# A minibinder on the exposed strand of Mom

The surface covered on Mom, a protein from Phaeobacter inhibens, is built around an exposed β-strand. On one side lie a short turn and a neighbouring strand, and on the other a helix with hydrophobic and polar side chains. A 67-residue minibinder lays its first strand along this edge and its first helix beside the turn.

Target: MPTEKTVKIGVFEAGRFIGAVVFSRGATPRIGSPCGLEQVEVCELTRVALDNHKAPVTQIISEALAVLKALNPGLRLVISYAALEESHHGGIYQAGNWIYEGCVASHAFKDRDKLVHGRTMSLPIKRLGMTYAEYAKSLGFEQLPRVHLKRHKYLMPLDRKMRRQIEPLAKEYPDALPQDEKEVPA

Starting binder: MTPSSSARDNKKNNLFILRMWYDDDDDDDVKKVIEAIQKAYDESKGKSFSVSLPLSKGRSFKVKVSF

Structure prediction before any mutation:
């Protein structure tokens, strides 16, 4: 994966644009360190946005991964996170034979009526010409309210050696779990 | 520049997938690319086609799709 923030892969079905599959470098430069990978060897699948698709989502993701690998031959691993508030807790990743590594703690911020993950929050605020502190104060806070989340981490190896290397990390696929929610005092 | 996806025979779902761009700030460029691809596909009548167009900020887009 190059050092750029995102790569958008467009999906066309019978000549019509139906959506995109989005990959990114991840929230931190160390997203690959737990697997012994350098930053250029790993990326995150951050969004699958499809409209009126006829092909199965798993097929579309598989084709998008093939494109990503062809354009970025040094990539070895794709990571994706499923938030508990989404149905089936990563059902598309389970159907696609992604390896489940476990649950990780995460935080989101309440930006008015939205939950915004910390890794994506700085860009919208920066476009307004503000710092985080200035934006929070404009809404009446010293810090935006925080919500604790859990996310399911799924791994897709892009080559056989990588697959053998991470298979020992595999855990049983999860069922839906209630999400613990905590607020940090303002 | 090589196409990023394989085209399938005309009898089936013609699913093709290509890298559009890296920078998510260029929504107008993405729209131009989408429109150019759809037009080129329609004009090709299921045959190979190419798209080449300038984008904002001195960028360009070029792809060749083969069936």
């Amino acid at each position: 994966m190059p050092t750029e923030k995102t790569v958008k892969i467009g999906v066309f079905e019978a000549g019509r644009f139906i959506g995109a599959v989005v990959f990114s470098r991840g929230a931190t430069p160390r997203i690959g360190s737990p697997c012994g990978l350098e930053q250029v060897e790993v990326c995150e699948l951050t969004r699958v946005a499809l409209d009126n698709h006829k092909a199965p989502v798993t097929q579309i993701i598989s084709e998008a991964l093939a494109v990503l690998k062809a354009l970025n031959p040094g990539l070895r691993l794709v990571i994706s996170y499923a938030a508990l508030e989404e149905s089936h807790h990563g059902g598309i990743y389970q159907a696609g034979n992604w390896i489940y590594e476990g649950c990780v703690a995460s935080h989101a911020f309440k930006d008015r009526d939205k939950l915004v993950h910390g890794r994506t929050m700085s860009l919208p605020i920066k476009r307004l010409g503000m710092t985080y502190a200035e934006y929070a104060k404009s809404l009446g806070f010293e810090q935006l309210p925080r919500v604790h989340l859990k996310r399911h981490k799924y791994l897709m190896p892009l080559d056989r050696k990588m697959r053998r290397q991470i298979e020992p990390l595999a855990k049983e696929y999860p069922d839906a779990l209630p999400q613990d929610e905590k607020e940090v005092p303002a | 520049m090589t196409p990023s996806s394989s085209a399938r025979d005309n009898k089936k779902n013609n699913l093709f997938i290509l890298r559009m761009w890296y920078d998510d700030d260029d929504d107008d460029d993405v729209k131009k690319v989408i429109e150019a691809i759809q037009k080129a596909y329609d004009e090709s009548k299921g045959k190979s086609f190419s798209v080449s167009l300038p984008l904002s900020k001195g960028r360009s887009f070029k792809v060749k799709v083969s069936f």

Binder residues 16 to 21 pair through their backbone with target K8, G10 and F12. Binder L15, I17 and R19 face the target helix, while I34, I37, Q38, Y41 and D42 cover target F12 and the stretch from A14 to F17.

All structures and binding effects here are computed, not measured, and may be mistaken. Each mutant is made from the running best, initially the starting binder, and compared with it.

## Y22P and D23K

The Y22P, D23K mutant comes out far behind in the prediction. Binder Y22 ends the strand against target E4 and V7, and D23 only grazes target T6. The mutant has no reliable placement. Proline, lacking an amide hydrogen, may disturb the strand end, or lysine may be repelled by target K5 and K8. Both edits are dropped.

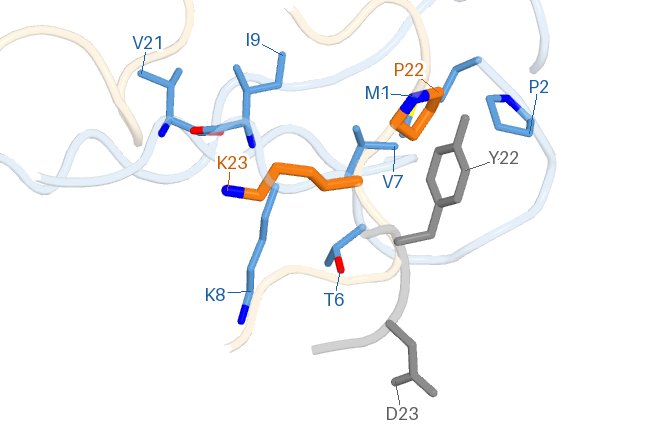
Y22P and D23K overlaid on the earlier pose near target T6, V7 and K8, with old side chains gray, new ones orange and target residues blue. In every panel, a dashed line is a polar contact in that particular model; only those that persist from model to model count as bonds in the text.

## D27W and Q38Y

With D27W and Q38Y, the design falls far behind in the prediction and cannot be placed with confidence. Binder D27 has no lasting target contact, whereas Q38 rests against target R16 and hydrogen-bonds to the backbone of F17. A rigid tyrosine may be unable to make that bond, though the tryptophan could also harm the binder's helix.

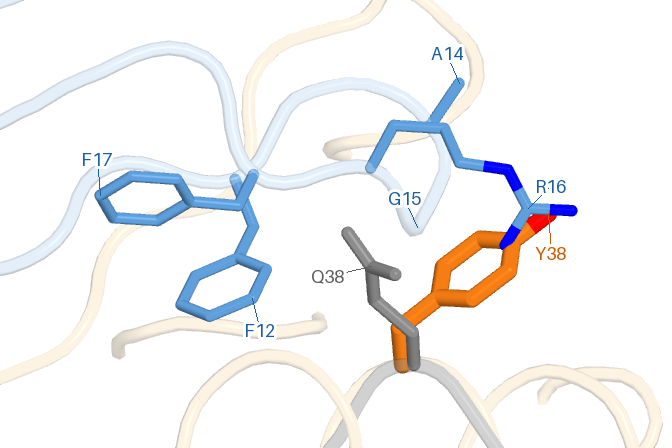
Q38Y overlaid on the earlier pose beside target F12, R16 and F17.

## F16T

F16T alone puts the binder far behind in the prediction. Binder F16 both pairs with the backbone of target F12 and lies against that residue, and without it no dependable pose emerges. Threonine suits a strand, so the likely loss is the broad nonpolar surface of the ring.

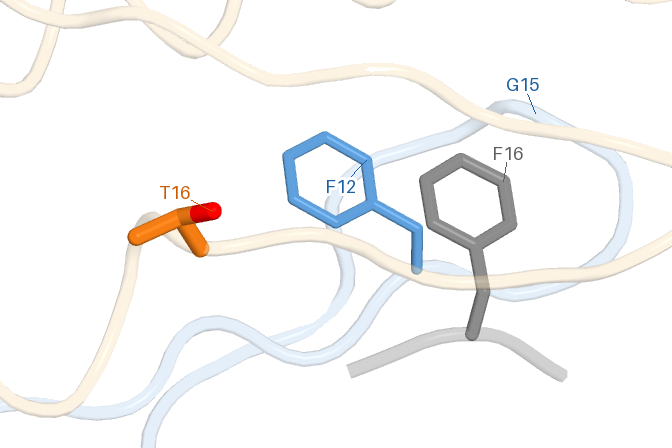
F16T overlaid on the earlier pose next to target F12 and G15.

## L18V and W21G

The mutant carrying L18V and W21G comes out far ahead in the prediction and becomes the running best. Binder positions 18 and 21 keep their backbone hydrogen bonds to target G10 and K8, respectively. The tryptophan's packing against K8 disappears, and binder Q38 now reaches target F12.

These small contact changes hardly explain so large a gain. Valine's β-branched side chain favors an extended strand, and removing the indole may let the chains settle together, but neither edit is tested alone.

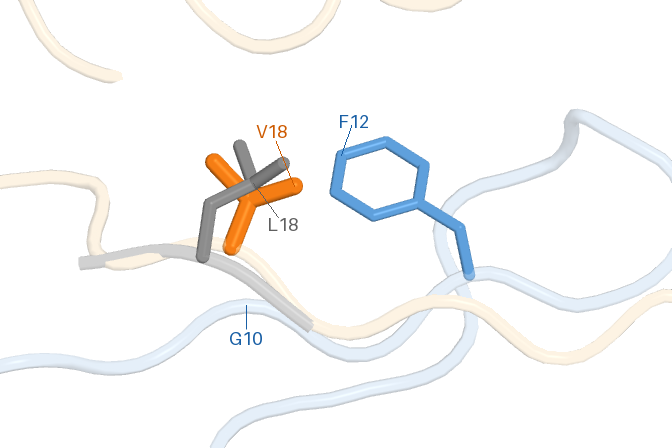
L18V beside target G10 and F12.

## Q38E

Q38E leaves the design far behind in the prediction, without a trustworthy pose. Binder Q38 touches target F12 and R16 and hydrogen-bonds to the backbone of F17. Glutamate has nearly the same shape, but carries a charge and lacks the amide's hydrogen donor. The contacts do not establish why that costs so much in this design.

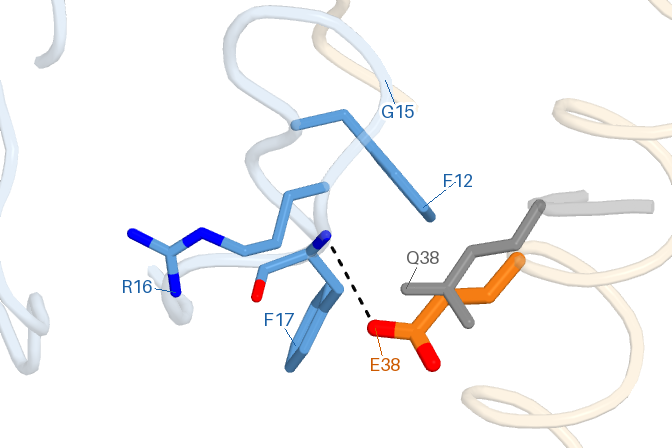
Q38E among target F12, R16 and F17.

## G21W and D42E

Combining G21W with D42E sets the mutant behind in the prediction. The restored tryptophan again lies against target K8, but binder M20 loses its backbone bond to that residue and F16 leaves target G15. E42 fails to keep the salt bridge that D42 makes with target R16. A new hydrogen bond from binder D23 to target T6 evidently does not compensate. Either a crowded strand or the missing salt bridge could be responsible, and G21 and D42 stay.

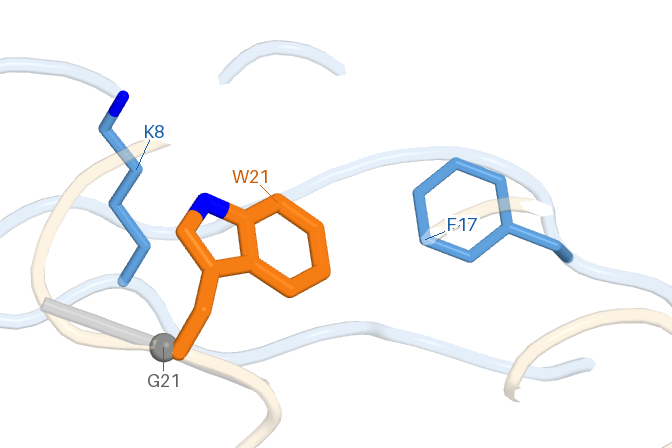
G21W near target K8 and F17.

## S6V

S6V comes out about level in the prediction. Binder S6, in the N-terminal loop, has no persistent contact, while valine reaches V67 and L71 on the target helix. Meanwhile binder F16 loses touch with target G15. The hydrophobic gain may be offset by that loss or by the cost of ordering a loop. The edit is not kept.

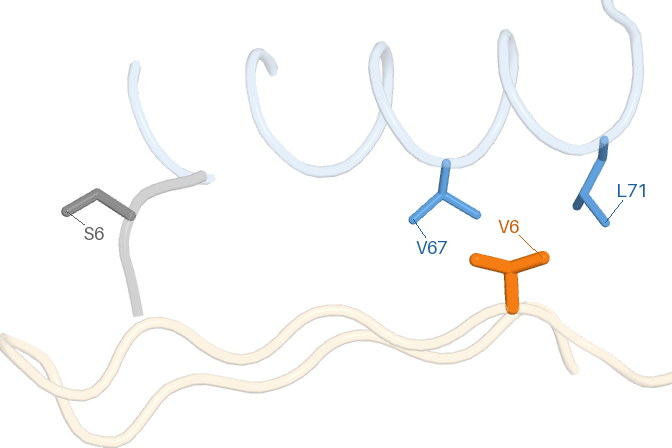
S6V near target V67 and L71, with the old binder overlaid on the new pose.

## M20V

M20V moves the design ahead in the prediction and is carried forward. Binder M20 stretches across target G10, F12 and F17. Valine gives up F17, keeps the other contacts and adds packing against K8, with the backbone bond intact. Elsewhere, binder D23 pairs with the backbone of target T6, I34 reaches F12, and Q38 gains a backbone hydrogen bond to R16.

This single edit suggests that a compact, strand-favoring side chain extends the pairing and leaves room for the binder helix to approach.

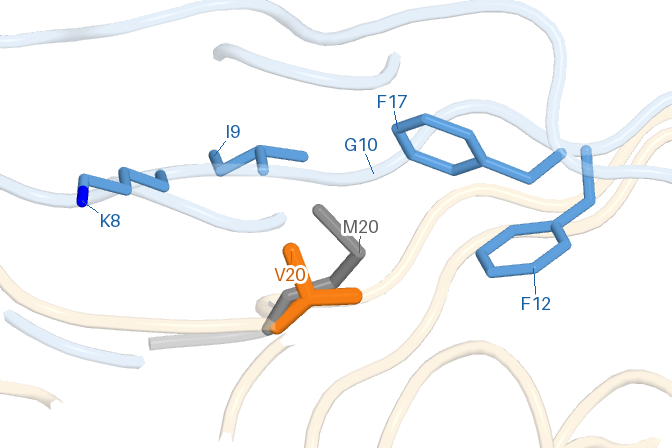
M20V beside target K8, G10, F12 and F17.

## I37P and D42K

The prediction puts I37P with D42K far behind, and gives no convincing pose. Binder I37 lies against target F12, and D42 forms a salt bridge with target R16. Each edit is a plausible cause: proline interrupts the helix's hydrogen bonds, and lysine sets a positive charge opposite an arginine.

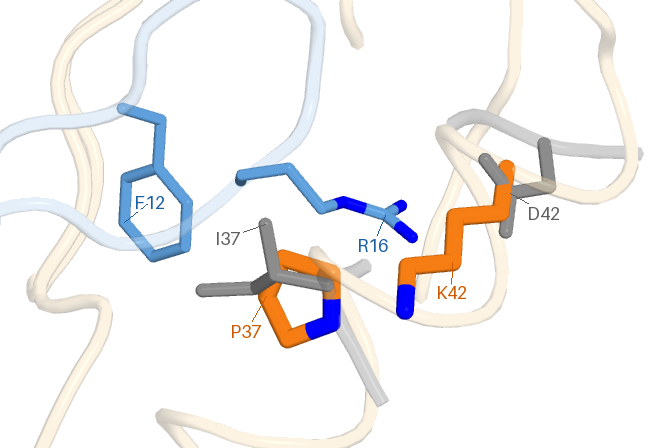
I37P and D42K overlaid on the earlier pose near target F12 and R16.

## D9P and I34W

Together, D9P and I34W come out far behind in the prediction, again with an uncertain placement. Binder D9 is a loop residue with no stable target contact, while I34 fits against target F12 and F17. Tryptophan may be too bulky there, although an effect of proline on the loop cannot be excluded.

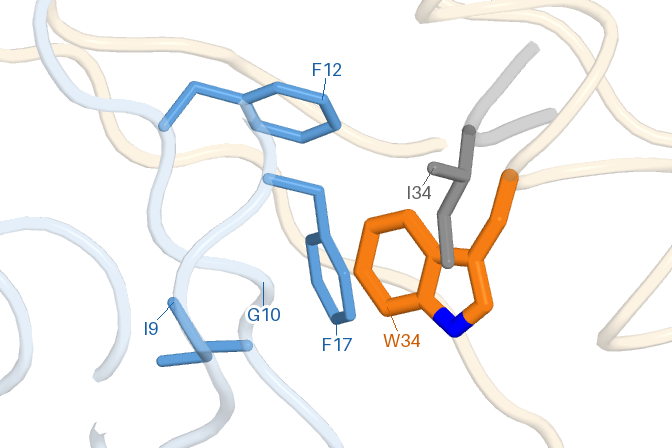
I34W next to target F12 and F17.

## I17L and Y22G

I17L paired with Y22G comes out ahead in the prediction, giving a new running best. Binder position 17 sits between the target's strand and helix. Leucine keeps V11, E63 and A64 and trades I60 for I9. At position 22, glycine gives up the tyrosine's contacts with target E4 and V7 and only brushes T6 and K8, while binder D23 gains hydrogen bonds to the backbone of target K5 and T6.

Glycine's flexibility may let the aspartate turn toward the target, though leucine may share the credit. The tyrosine ring is dispensable here, so its loss alone is unlikely to explain the earlier proline mutant.

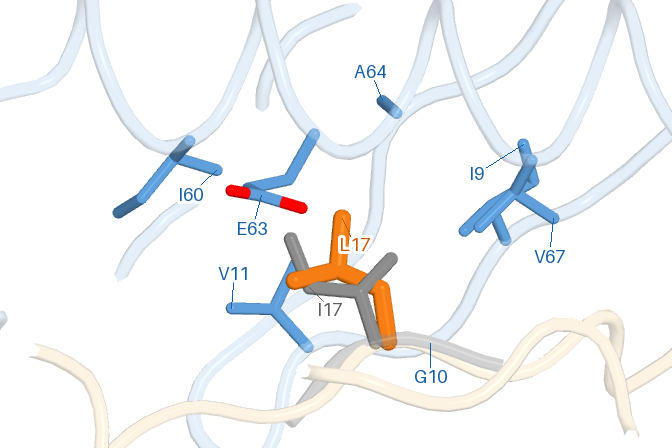
I17L among target I9, V11, I60, E63 and A64.

## I34L and Q38E

With I34L and Q38E, the mutant is roughly even with the running best in the prediction, and is not adopted. Binder L34 keeps target F17 but loses F12. E38 retains both the F12 contact and the hydrogen bond to the F17 backbone, and adds packing against target R16. Glutamate's earlier setback therefore seems to depend on the surrounding sequence.

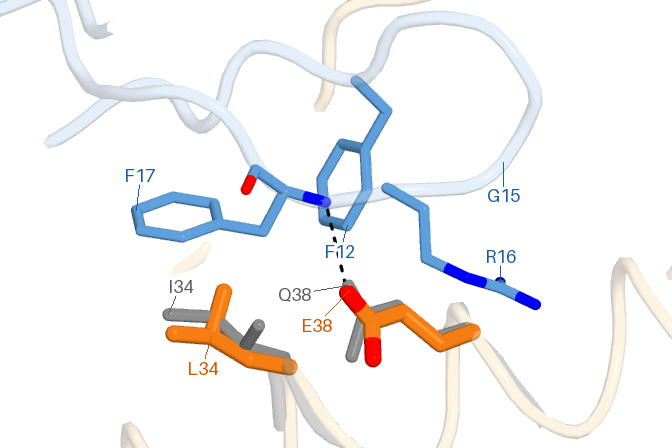
I34L and Q38E beside target F12, R16 and F17.

## V18Y and D23L

The V18Y, D23L mutant lands far behind in the prediction. Binder Y18 still pairs with target G10, and L23 with T6. Leucine, however, loses the aspartate's other hydrogen bonds to K5 and T6 and packs only against K5. Binder V20 also leaves target F12, Y41 leaves A14, and L15 shifts from Q59 to E13. New contacts from binder R8 and N10 to the target helix do not make up the deficit. The lost polar bonds, the bulk of tyrosine, or both may be responsible.

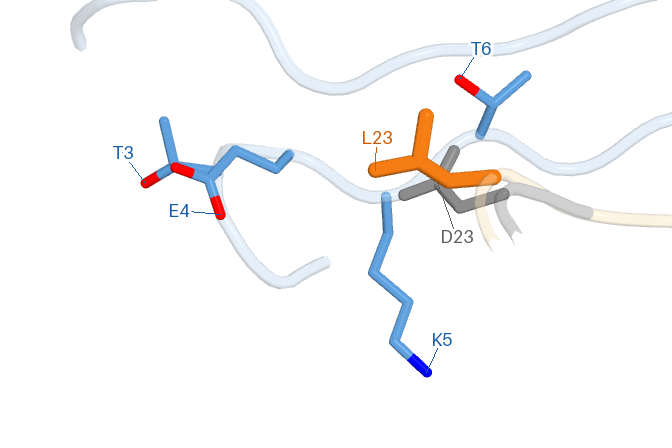
D23L near target E4, K5 and T6.

## K12D and Q38E

K12D with Q38E comes out neither ahead nor behind in the prediction, and the running best stands. Binder position 12 makes no lasting target contact with either charge. E38 keeps the hydrogen bond to the backbone of target F17 and exchanges F12 for R16. Glutamate is again tolerated, without a net benefit.

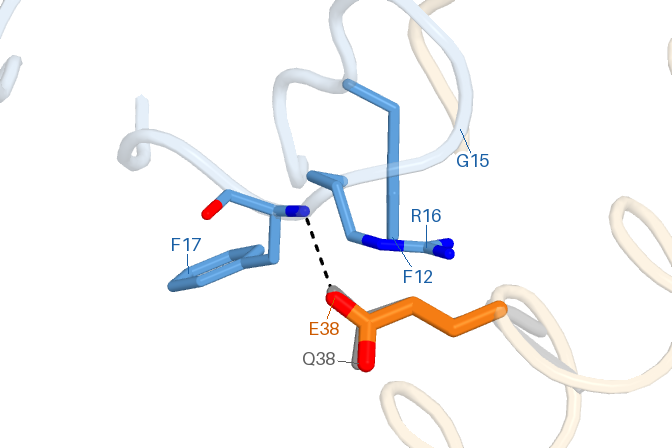
Q38E beside target F12, G15, R16 and F17.

## V20L and I34M

V20L and I34M drop the design far behind in the prediction. Binder L20 keeps its backbone bond to target K8 but loses the packing there, and M34 holds target F17 but not F12. Binder Q38 also loses F12, R19 loses V7, and D23 no longer rests against T6, although F16 regains G15.

Since I34L also loses F12 in a mutant that stays level, suspicion falls on position 20. This agrees with valine outperforming the longer methionine there, but the edit is not isolated.

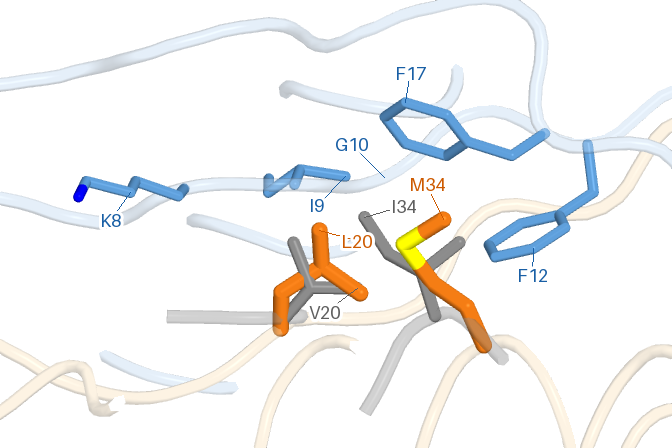
V20L and I34M near target K8, G10, F12 and F17.

## D23E

D23E finishes about level in the prediction and is not retained. Binder E23 preserves the backbone pairing with target T6 and the hydrogen bond to the K5 backbone, but loses E4 and the other T6 contacts. The full aspartate network thus appears unnecessary, and a carboxylate beside K5 may be enough.

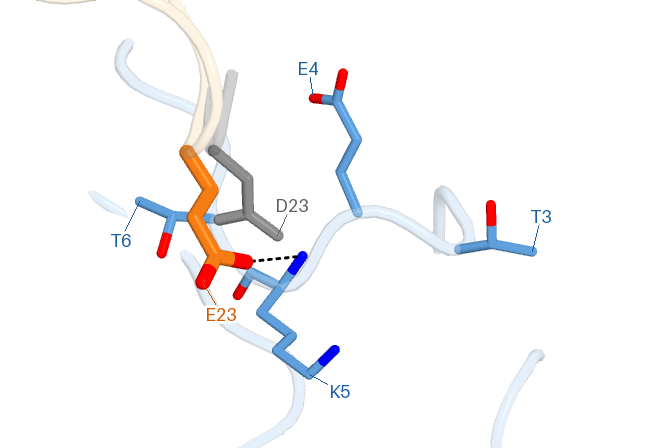
D23E beside target E4, K5 and T6.

## The final design

The best design overall carries I17L, L18V, M20V, W21G and Y22G, all along the pairing strand. It comes out far ahead of the start in the prediction, with a confidently modelled interface.

Final binder: MTPSSSARDNKKNNLFLVRVGGDDDDDDDVKKVIEAIQKAYDESKGKSFSVSLPLSKGRSFKVKVSF

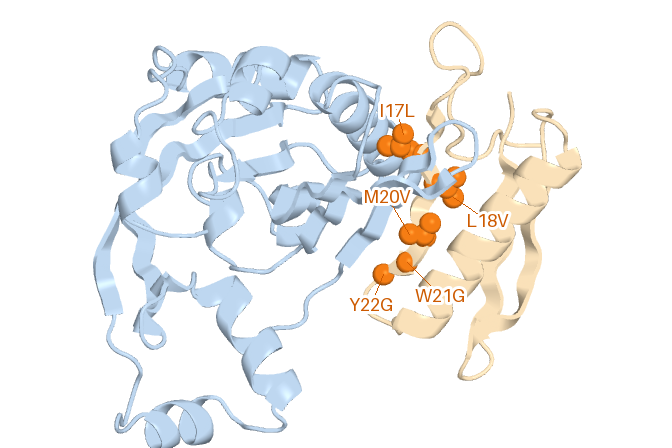
The final complex, with the target pale blue, the binder pale orange and the side chains that differ from the start as orange spheres.

## What this target wants

The predictions favor a binder strand that pairs with target T6, K8, G10 and F12 and carries compact side chains along much of its length. Valine at binder position 20 has the most direct support. V18, G21 and G22 belong to improved mutants, but only as members of pairs. Position 16 needs more than a threonine against target F12, and phenylalanine serves. Leucines at 15 and 17 cover the target helix, with R19 reaching V7 and L71. At 23, either acidic residue suits the target's K5 and T6.

On the binder helix, the predictions favor keeping aliphatic I34 and I37 against target F12, and Y41 over A14 and G15. Position 38 hydrogen-bonds to the F17 backbone, with glutamine the safer choice across backgrounds.

The clearest things to avoid are a small polar residue at 16 and a long one such as methionine at 20. Paired edits also warn against proline at 22 or 37, large aromatics at 18, 21, 34 or 38, leucine at 20 or 23, and lysine at 23 or 42. An added hydrophobic contact from the N-terminal loop brings no predicted gain.